A phenylalanine on a loop sat at the heart of this site, among other aromatic rings and a patch of polar side chains. The target was a leucine-rich repeat-containing N-terminal plant-type domain-containing protein from Brassicaceae, possibly a single domain of it, and the binder was a helical minibinder of 68 residues. All structures and changes in binding were predicted, not measured.

Target sequence: MSSPQLSKLDFSYNDFSGHIFQGLGRCLRLSVLRAGFNNLSGEIPSDIYNLSKLEQLFLPANQLTGKIDNNITRLKKLTSLELYFNHLEGEIPMDIGKLSSLQLHINNLTGLRALAF

Starting binder: MTREELRELAAEVFAEKFEEYADDERKAISYAAKRSVRAIIDKGEDPDYAFDIVLEVAEDFLDELEAQ

This is the structural model for those sequences.
């Protein structure tokens, strides 16, 4: 399945294109996912919200579309969410502030709302 | 280069690249940010440091744009 060390995945600052890998939600040990500054397109796959150990989701500066899914609140350990400089649309989920560990990073989301959308 | 010099570089690149995409503001912002981060990385700086600087530049740029 995954190696004992596969808890952090970082391929940021490259030229990868295509969609975020659909099966990534099966890497249940994953605590850090960084794929910012690539040419990724499409929506954030819904199985990402199964990664209950995820602490950091870093996807800025891609061509991601769609909405920030309300299921983001299932990521109870999330402390860093960075989605700036994409083509996301819609509203920031109402309950995102209930992720108490994340409140320090909500300002980045709200302060750059125009940049995300 | 100092942080201030890098910030000035990023601000110049950001403004230039933003104008290239005047038809779609969201695409213009994304494009300008990527080019600005690249400009700082090309000076030998850490990518996460470059990202921090460009976030400040983008916020200031958008605040000025909205003020007009």
């Amino acid at each position: 399945m995954s190696s004992p060390q596969l808890s952090k995945l970082d391929f940021s600052y490259n030229d990868f294109s295509g969609h975020i890998f659909q099966g990534l939600g099966r890497c249940l040990r994953l605590s850090v996912l960084r794929a910012g500054f690539n040419n990724l397109s499409g929506e954030i796959p819904s199985d990402i919200y199964n990664l209950s150990k995820l602490e950091q989701l870093f996807l800025p500066a891609n061509q991601l579309t769609g909405k920030i899914d309300n299921n983001i609140t299932r990521l109870k350990k999330l402390t860093s969410l960075e989605l700036y400089f994409n083509h996301l649309e819609g509203e920031i989920p109402m309950d995102i502030g209930k992720l108490s560990s994340l409140q320090l990073h909500i300002n980045n989301l709200t302060g750059l709302r125009a940049l995300a959308f | 280069m100092t942080r201030e010099e890098l910030r000035e570089l990023a601000a110049e690149v950001f403004a230039e690249k933003f104008e290239e995409y005047a038809d779609d503001e969201r695409k213009a912002i994304s494009y300008a940010a990527k080019r600005s981060v690249r400009a700082i990385i090309d000076k030998g700086e850490d990518p996460d440091y470059a990202f921090d600087i460009v976030l400040e530049v983008a916020e200031d740029f958008l605040d000025e744009l909205e003020a007009q």

That phenylalanine, target F85, lay against binder I29, S30 and A33 in helix 2 and F51, L55 and A58 in helix 3. Binder V37, P47 and D48 gathered around target Y13, while binder K34 reached target N38 and N39. Each mutant was made from the working design, meaning the best so far, and compared with it. Swaps came in pairs, so neither could take sole credit or blame.

## Mutant 1: R26K + A58I

The R26K + A58I form was predicted to grip the target less tightly than the starting design, which was kept. Binder R26, in helix 2, had hydrogen-bonded to the backbone of target L88, and A58 had rested on target F85. The mutant could not be placed reliably. Lysine's shorter reach or isoleucine's added bulk may have been responsible.

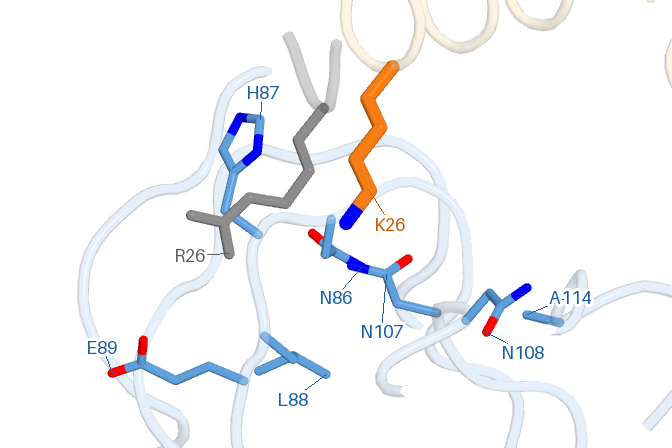
R26K near target H87, L88 and E89, with the old side chain gray, the new one orange and target residues blue. Each close-up shows one of several predicted models, with close polar atoms joined by dashes; the text counts only contacts that most of the models share.

## Mutant 2: E25I + A58G

The computed effect of E25I + A58G was favorable for binding. In helix 2, E25 had lacked a steady partner, whereas I25 packed against target L115, a natural match of nonpolar side chains. G58 gave up alanine's contact with target F85. Binder I29 gained target A116, D63 formed a salt bridge with target R113, and S30 moved its hydrogen bond from the target's F85 backbone to its H87. The gains plausibly outweighed the losses, and both swaps entered the working design.

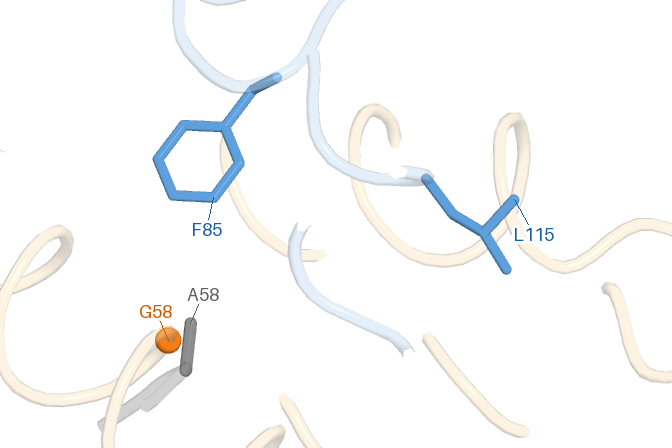
A58G with target F85 and L115.

## Mutant 3: V37L + D63E

Carrying V37L + D63E, the binder was predicted to bind far worse than the working design, and the pair was dropped. V37, in helix 2, had nestled against target Y13 and F37, and D63, in helix 3, had paired with target R113. No trustworthy pose emerged. Both swaps preserved chemistry while adding a carbon, suggesting that length mattered at one position or both.

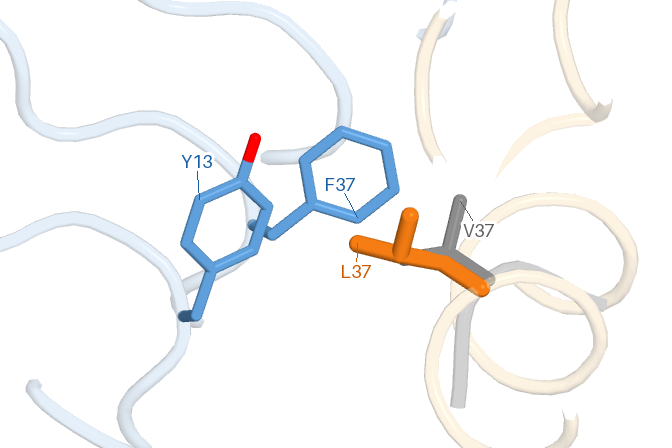
V37L beside target Y13 and F37.

## Mutant 4: D48T + E66K

For D48T + E66K, expected binding was much weaker than the working design's, so neither helix 3 swap was kept. D48 had made a hydrogen bond to target Y13 and a salt bridge to target R34. E66 had lain against target G111 and L112, hydrogen-bonding to the latter's backbone. The new contacts were uncertain, but threonine could not supply a salt bridge, and lysine reversed the charge at 66.

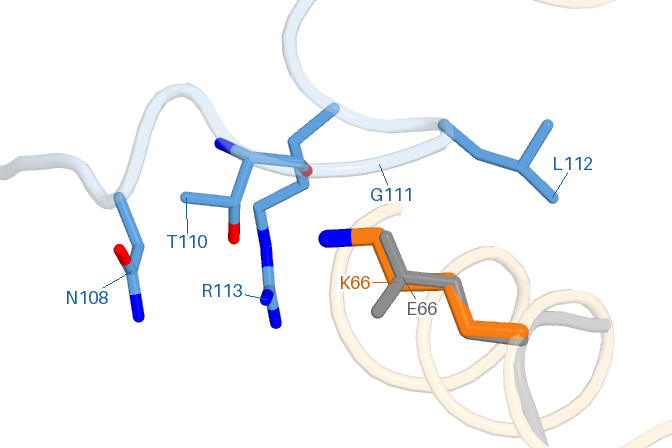
E66K laid onto the earlier design's pose, near target G111, L112 and R113.

## Mutant 5: L55W + L62W

The L55W + L62W form gripped far less tightly in the prediction and was discarded. Along helix 3, L55 had contacted target Y84 and F85, and L62 had met target L112 and R113. The mutant had no dependable placement. Tryptophan is also hydrophobic, but its broad ring may not have fitted where leucine did.

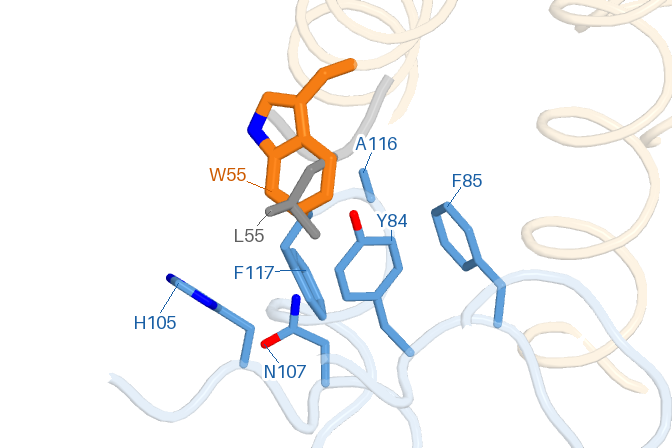
L55W with target Y84, F85 and H105.

## Mutant 6: R26T + V37E

The modelled effect of R26T + V37E was strongly unfavorable, leaving the working design unchanged. R26 had lain along target H87 and L115 and hydrogen-bonded to the H87 backbone, while V37 had covered target Y13 and F37. With the pose unresolved, plausible causes were threonine's short reach and the cost of burying a carboxylate against aromatic rings.

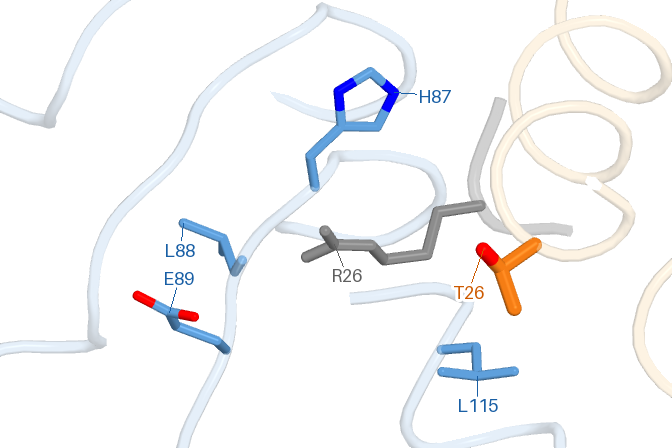
R26T superimposed on the earlier design's pose, near target H87 and L115.

## Mutant 7: P47A + F51L

With P47A + F51L, the binder was computed to bind worse than the working design, which stayed. In helix 3, P47 had packed against target Y13 and hydrogen-bonded to it through its own backbone. F51 had touched target F37, F58, P60 and F85. Both replacements were smaller and nonpolar, but without a credible pose the contacts could not explain the decline.

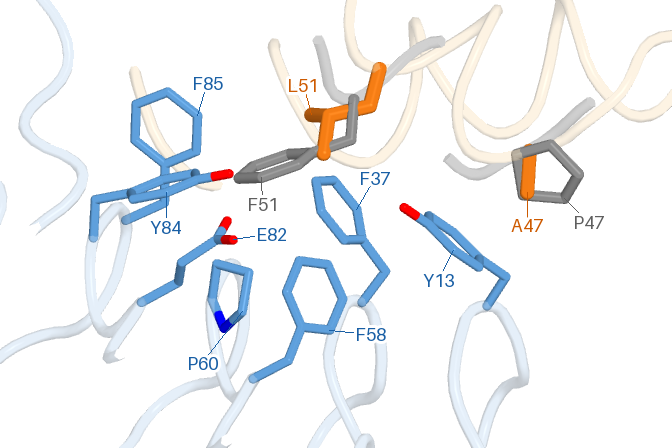
P47A + F51L among target Y13, F37, F58, P60 and F85.

## Mutant 8: R26E + F51W

For R26E + F51W, binding was expected to be far weaker than the working design's, and the mutant was set aside. Its position on the target was unclear. Glutamate could not donate a hydrogen bond as R26 probably had to the target H87 backbone, and tryptophan may have overfilled the space F51 occupied beside target F37, F58 and P60.

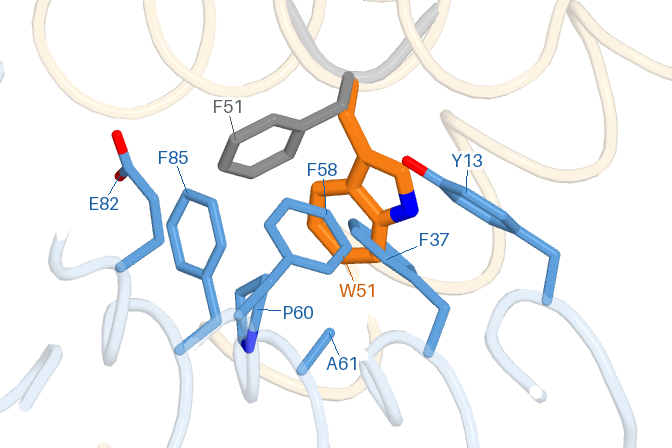
F51W laid onto the earlier design's pose, with target F37, F58, P60 and F85.

## Mutant 9: R26D + S30F

The R26D + S30F form was modelled as holding the target much less tightly and was not retained. Both original helix 2 residues had hydrogen-bonded to target H87, and S30 had also sat against target F85. No convincing arrangement was found. Aspartate shortened one side chain and reversed its charge, while phenylalanine replaced a hydroxyl with a ring that perhaps lacked room.

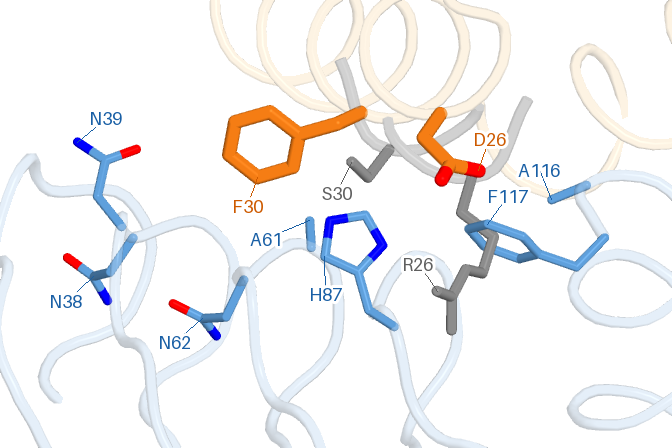
R26D + S30F with target N38, N39, A61, N62 and H87.

## Mutant 10: S30N + E59P

The predicted effect of S30N + E59P was highly unfavorable, and neither swap went forward. S30 had fitted against target F85 and H87, and E59 had hydrogen-bonded to target Y84. The new interface could not be established. Proline could not make that side-chain bond and may have distorted helix 3, while asparagine may have been too large for serine's place.

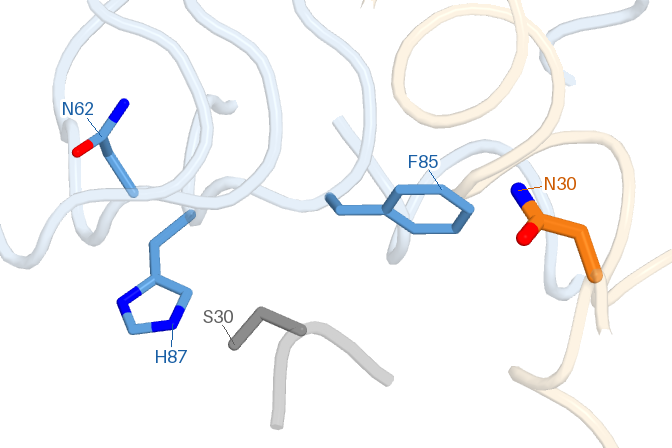
S30N overlaid on the earlier design's pose, near target N62, F85 and H87.

## Mutant 11: P47M + E66H

Carrying P47M + E66H, the binder was predicted to bind worse than the working design, which was retained. M47 still packed against target Y13 but lost the backbone hydrogen bond, and H66 kept none of glutamate's hold on target G111 and L112. The binder shifted, bringing S30 to target A61 and Q63, and A33 to target F37. This apparently did not repay the losses, which included binder I25 and I29 leaving target L115 and A116, and R26 releasing the target H87 backbone.

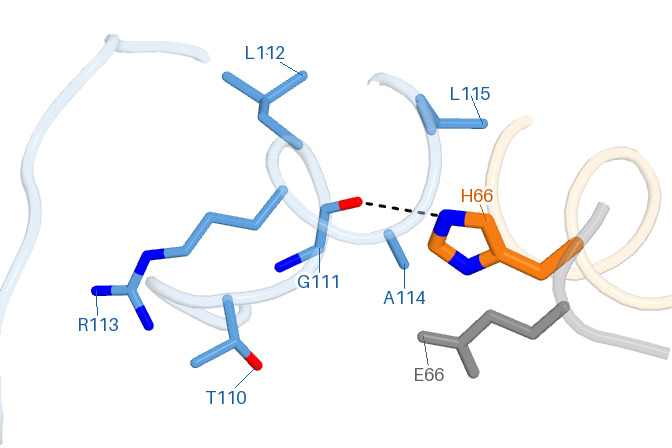
E66H near target G111, L112 and R113.

## Mutant 12: A33Q + F51M

For A33Q + F51M, expected binding fell far below the working design's, so the pair was dropped. A33 and F51 had both contacted target F85, from helices 2 and 3 respectively. The mutant yielded no reliable pose. A long polar glutamine may have disrupted alanine's close fit against the ring, though methionine's share could not be separated.

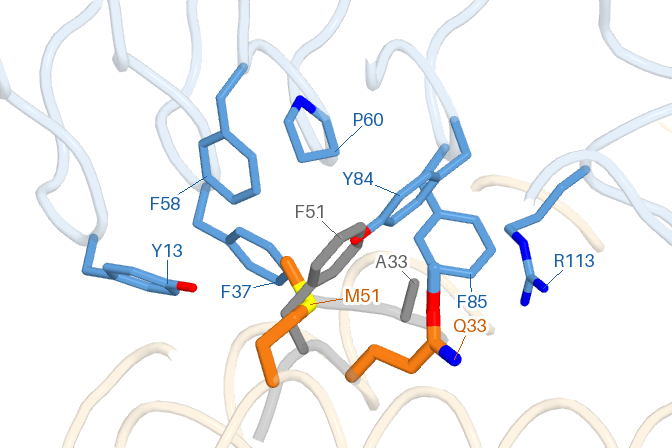
A33Q + F51M with target F37, F58, P60 and F85.

## Mutant 13: K27L + F51A

The K27L + F51A form was predicted to grip far more tightly and became the working design. In helix 2, K27 had only grazed target H87, whereas L27 packed against target Q63. A51 kept target F37 and gained Y13, giving up the target's F58, P60 and F85.

The binder moved as well. S30 met target A61 and hydrogen-bonded to target Q63, and R26 now bonded to target H87 through its own backbone, while I25 and I29 left target L115 and A116. Removing the ring may have let the helices settle more snugly. Leucine and methionine at 51 might have remained too bulky for that, although they came with different partner swaps.

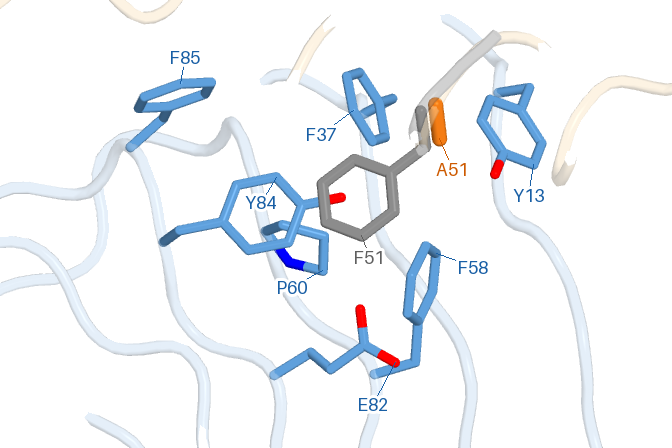
F51A among target Y13, F37, F58, P60 and F85.

## Mutant 14: F14W + F61Y

The computed effect of F14W + F61Y was favorable, and both swaps were carried forward. In helix 1, binder F14 had made no lasting contact, but the larger W14 reached target F85. Binder position 61, in helix 3, had no steady partner with either ring. Binder K34 gained a salt bridge to target D15 and packing against target N39. S30 returned to target H87 from A61 and Q63, and L27 lost target Q63. The added aromatic contact and charge pair were plausible sources of the gain.

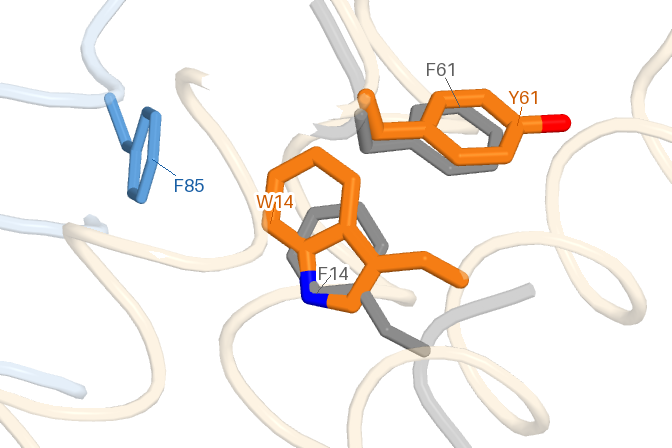
F14W + F61Y with target F85.

## Mutant 15: K34F + L55V

With K34F + L55V, the binder was modelled as binding far worse than the working design, which stood. Binder K34, in helix 2, had engaged target D15, N38 and N39, and L55 had leaned on target Y84 and F85. The pose was too uncertain to read, but phenylalanine offered that polar patch neither charge nor hydrogen bonds, and valine may have fallen short of the rings.

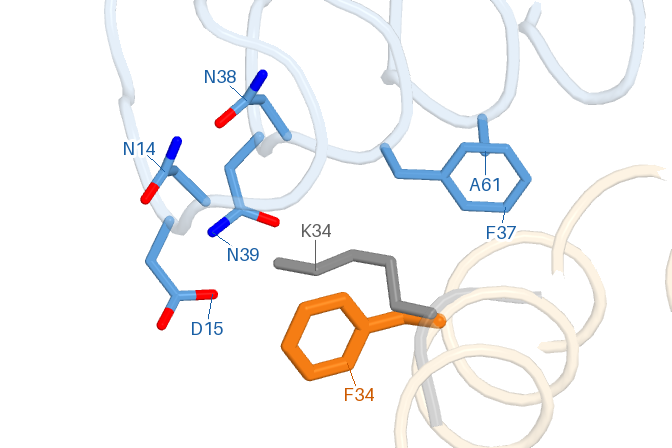
K34F laid onto the earlier design's pose, near target D15, N38 and N39.

## Mutant 16: P47K + L62I

For P47K + L62I, binding was expected to be weaker than the working design's, and neither swap was adopted. K47 preserved both the packing and the backbone hydrogen bond with target Y13. L62 had just brushed target F85 and L112, whereas I62 packed against F85, and binder K34 gained target F37. These contacts did not explain the result.

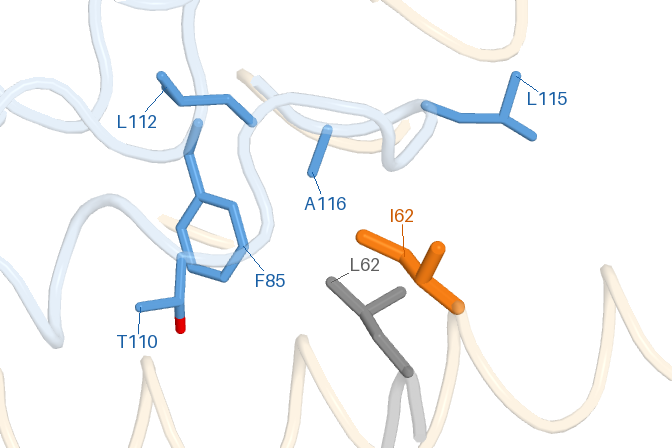
L62I with target F85, L112 and L115.

## Mutant 17: W14D + E66K

The W14D + E66K form was predicted to grip far less tightly and was discarded. W14 had rested on target F85, while E66 by now only skimmed target L112. No secure placement emerged. Trading a large ring for a small acid beside a hydrophobic residue was a likely cost, though E66K had also appeared in mutant 4 and may have contributed.

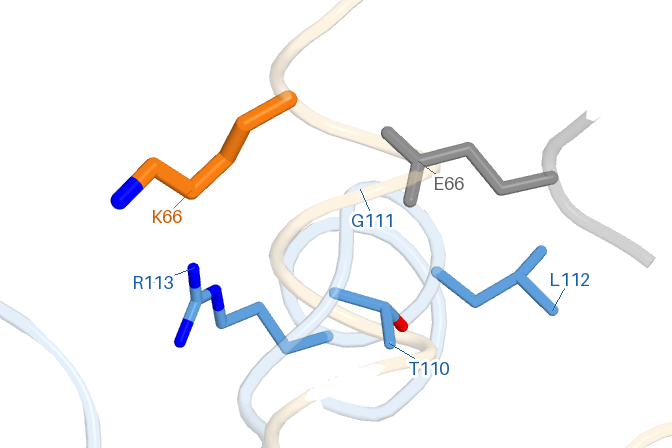
E66K superimposed on the earlier design's pose, near target G111, L112 and R113.

## The final design

The best design was mutant 14, carrying F14W + E25I + K27L + F51A + A58G + F61Y. It was predicted to bind far better than the start, with a confidently modelled interface.

Final binder: MTREELRELAAEVWAEKFEEYADDIRLAISYAAKRSVRAIIDKGEDPDYAADIVLEVGEDYLDELEAQ

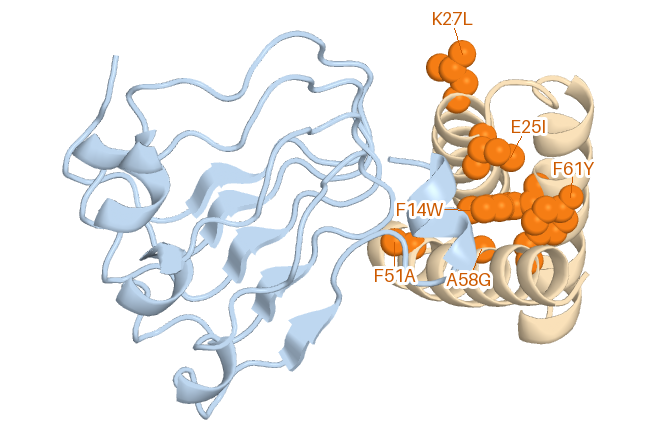
The whole final complex, with the target pale blue, the binder pale orange and side chains that differ from the start as orange spheres.

The predictions favored nonpolar cover for the target's aromatic loop residues. Binder W14, I29, A33 and L55 surrounded target F85, with L55 also meeting target Y84. Binder V37, I41, P47 and A51 covered target Y13, and V37 and A51 also met target F37. Size appeared to matter: the best design had a large ring at 14 but only alanine at 33 and 51.

Around this core, the predictions favored matched polar partners: lysine at binder 34 for target D15 and N39, aspartate at 48 for target R34 and Y13, and arginine at 26 and a small serine at 30 for target H87. Binder R38 added a hydrogen bond to the target Y13 backbone.

Subject to the pairing of swaps, they argued against acids at binder 14, 26 or 37, extra bulk at 30, 33, 37 or 51, resizing L55, and proline in the middle of helix 3. Every mutant that replaced binder R26, K34, P47, D48, L62 or E66 was also predicted to bind less well.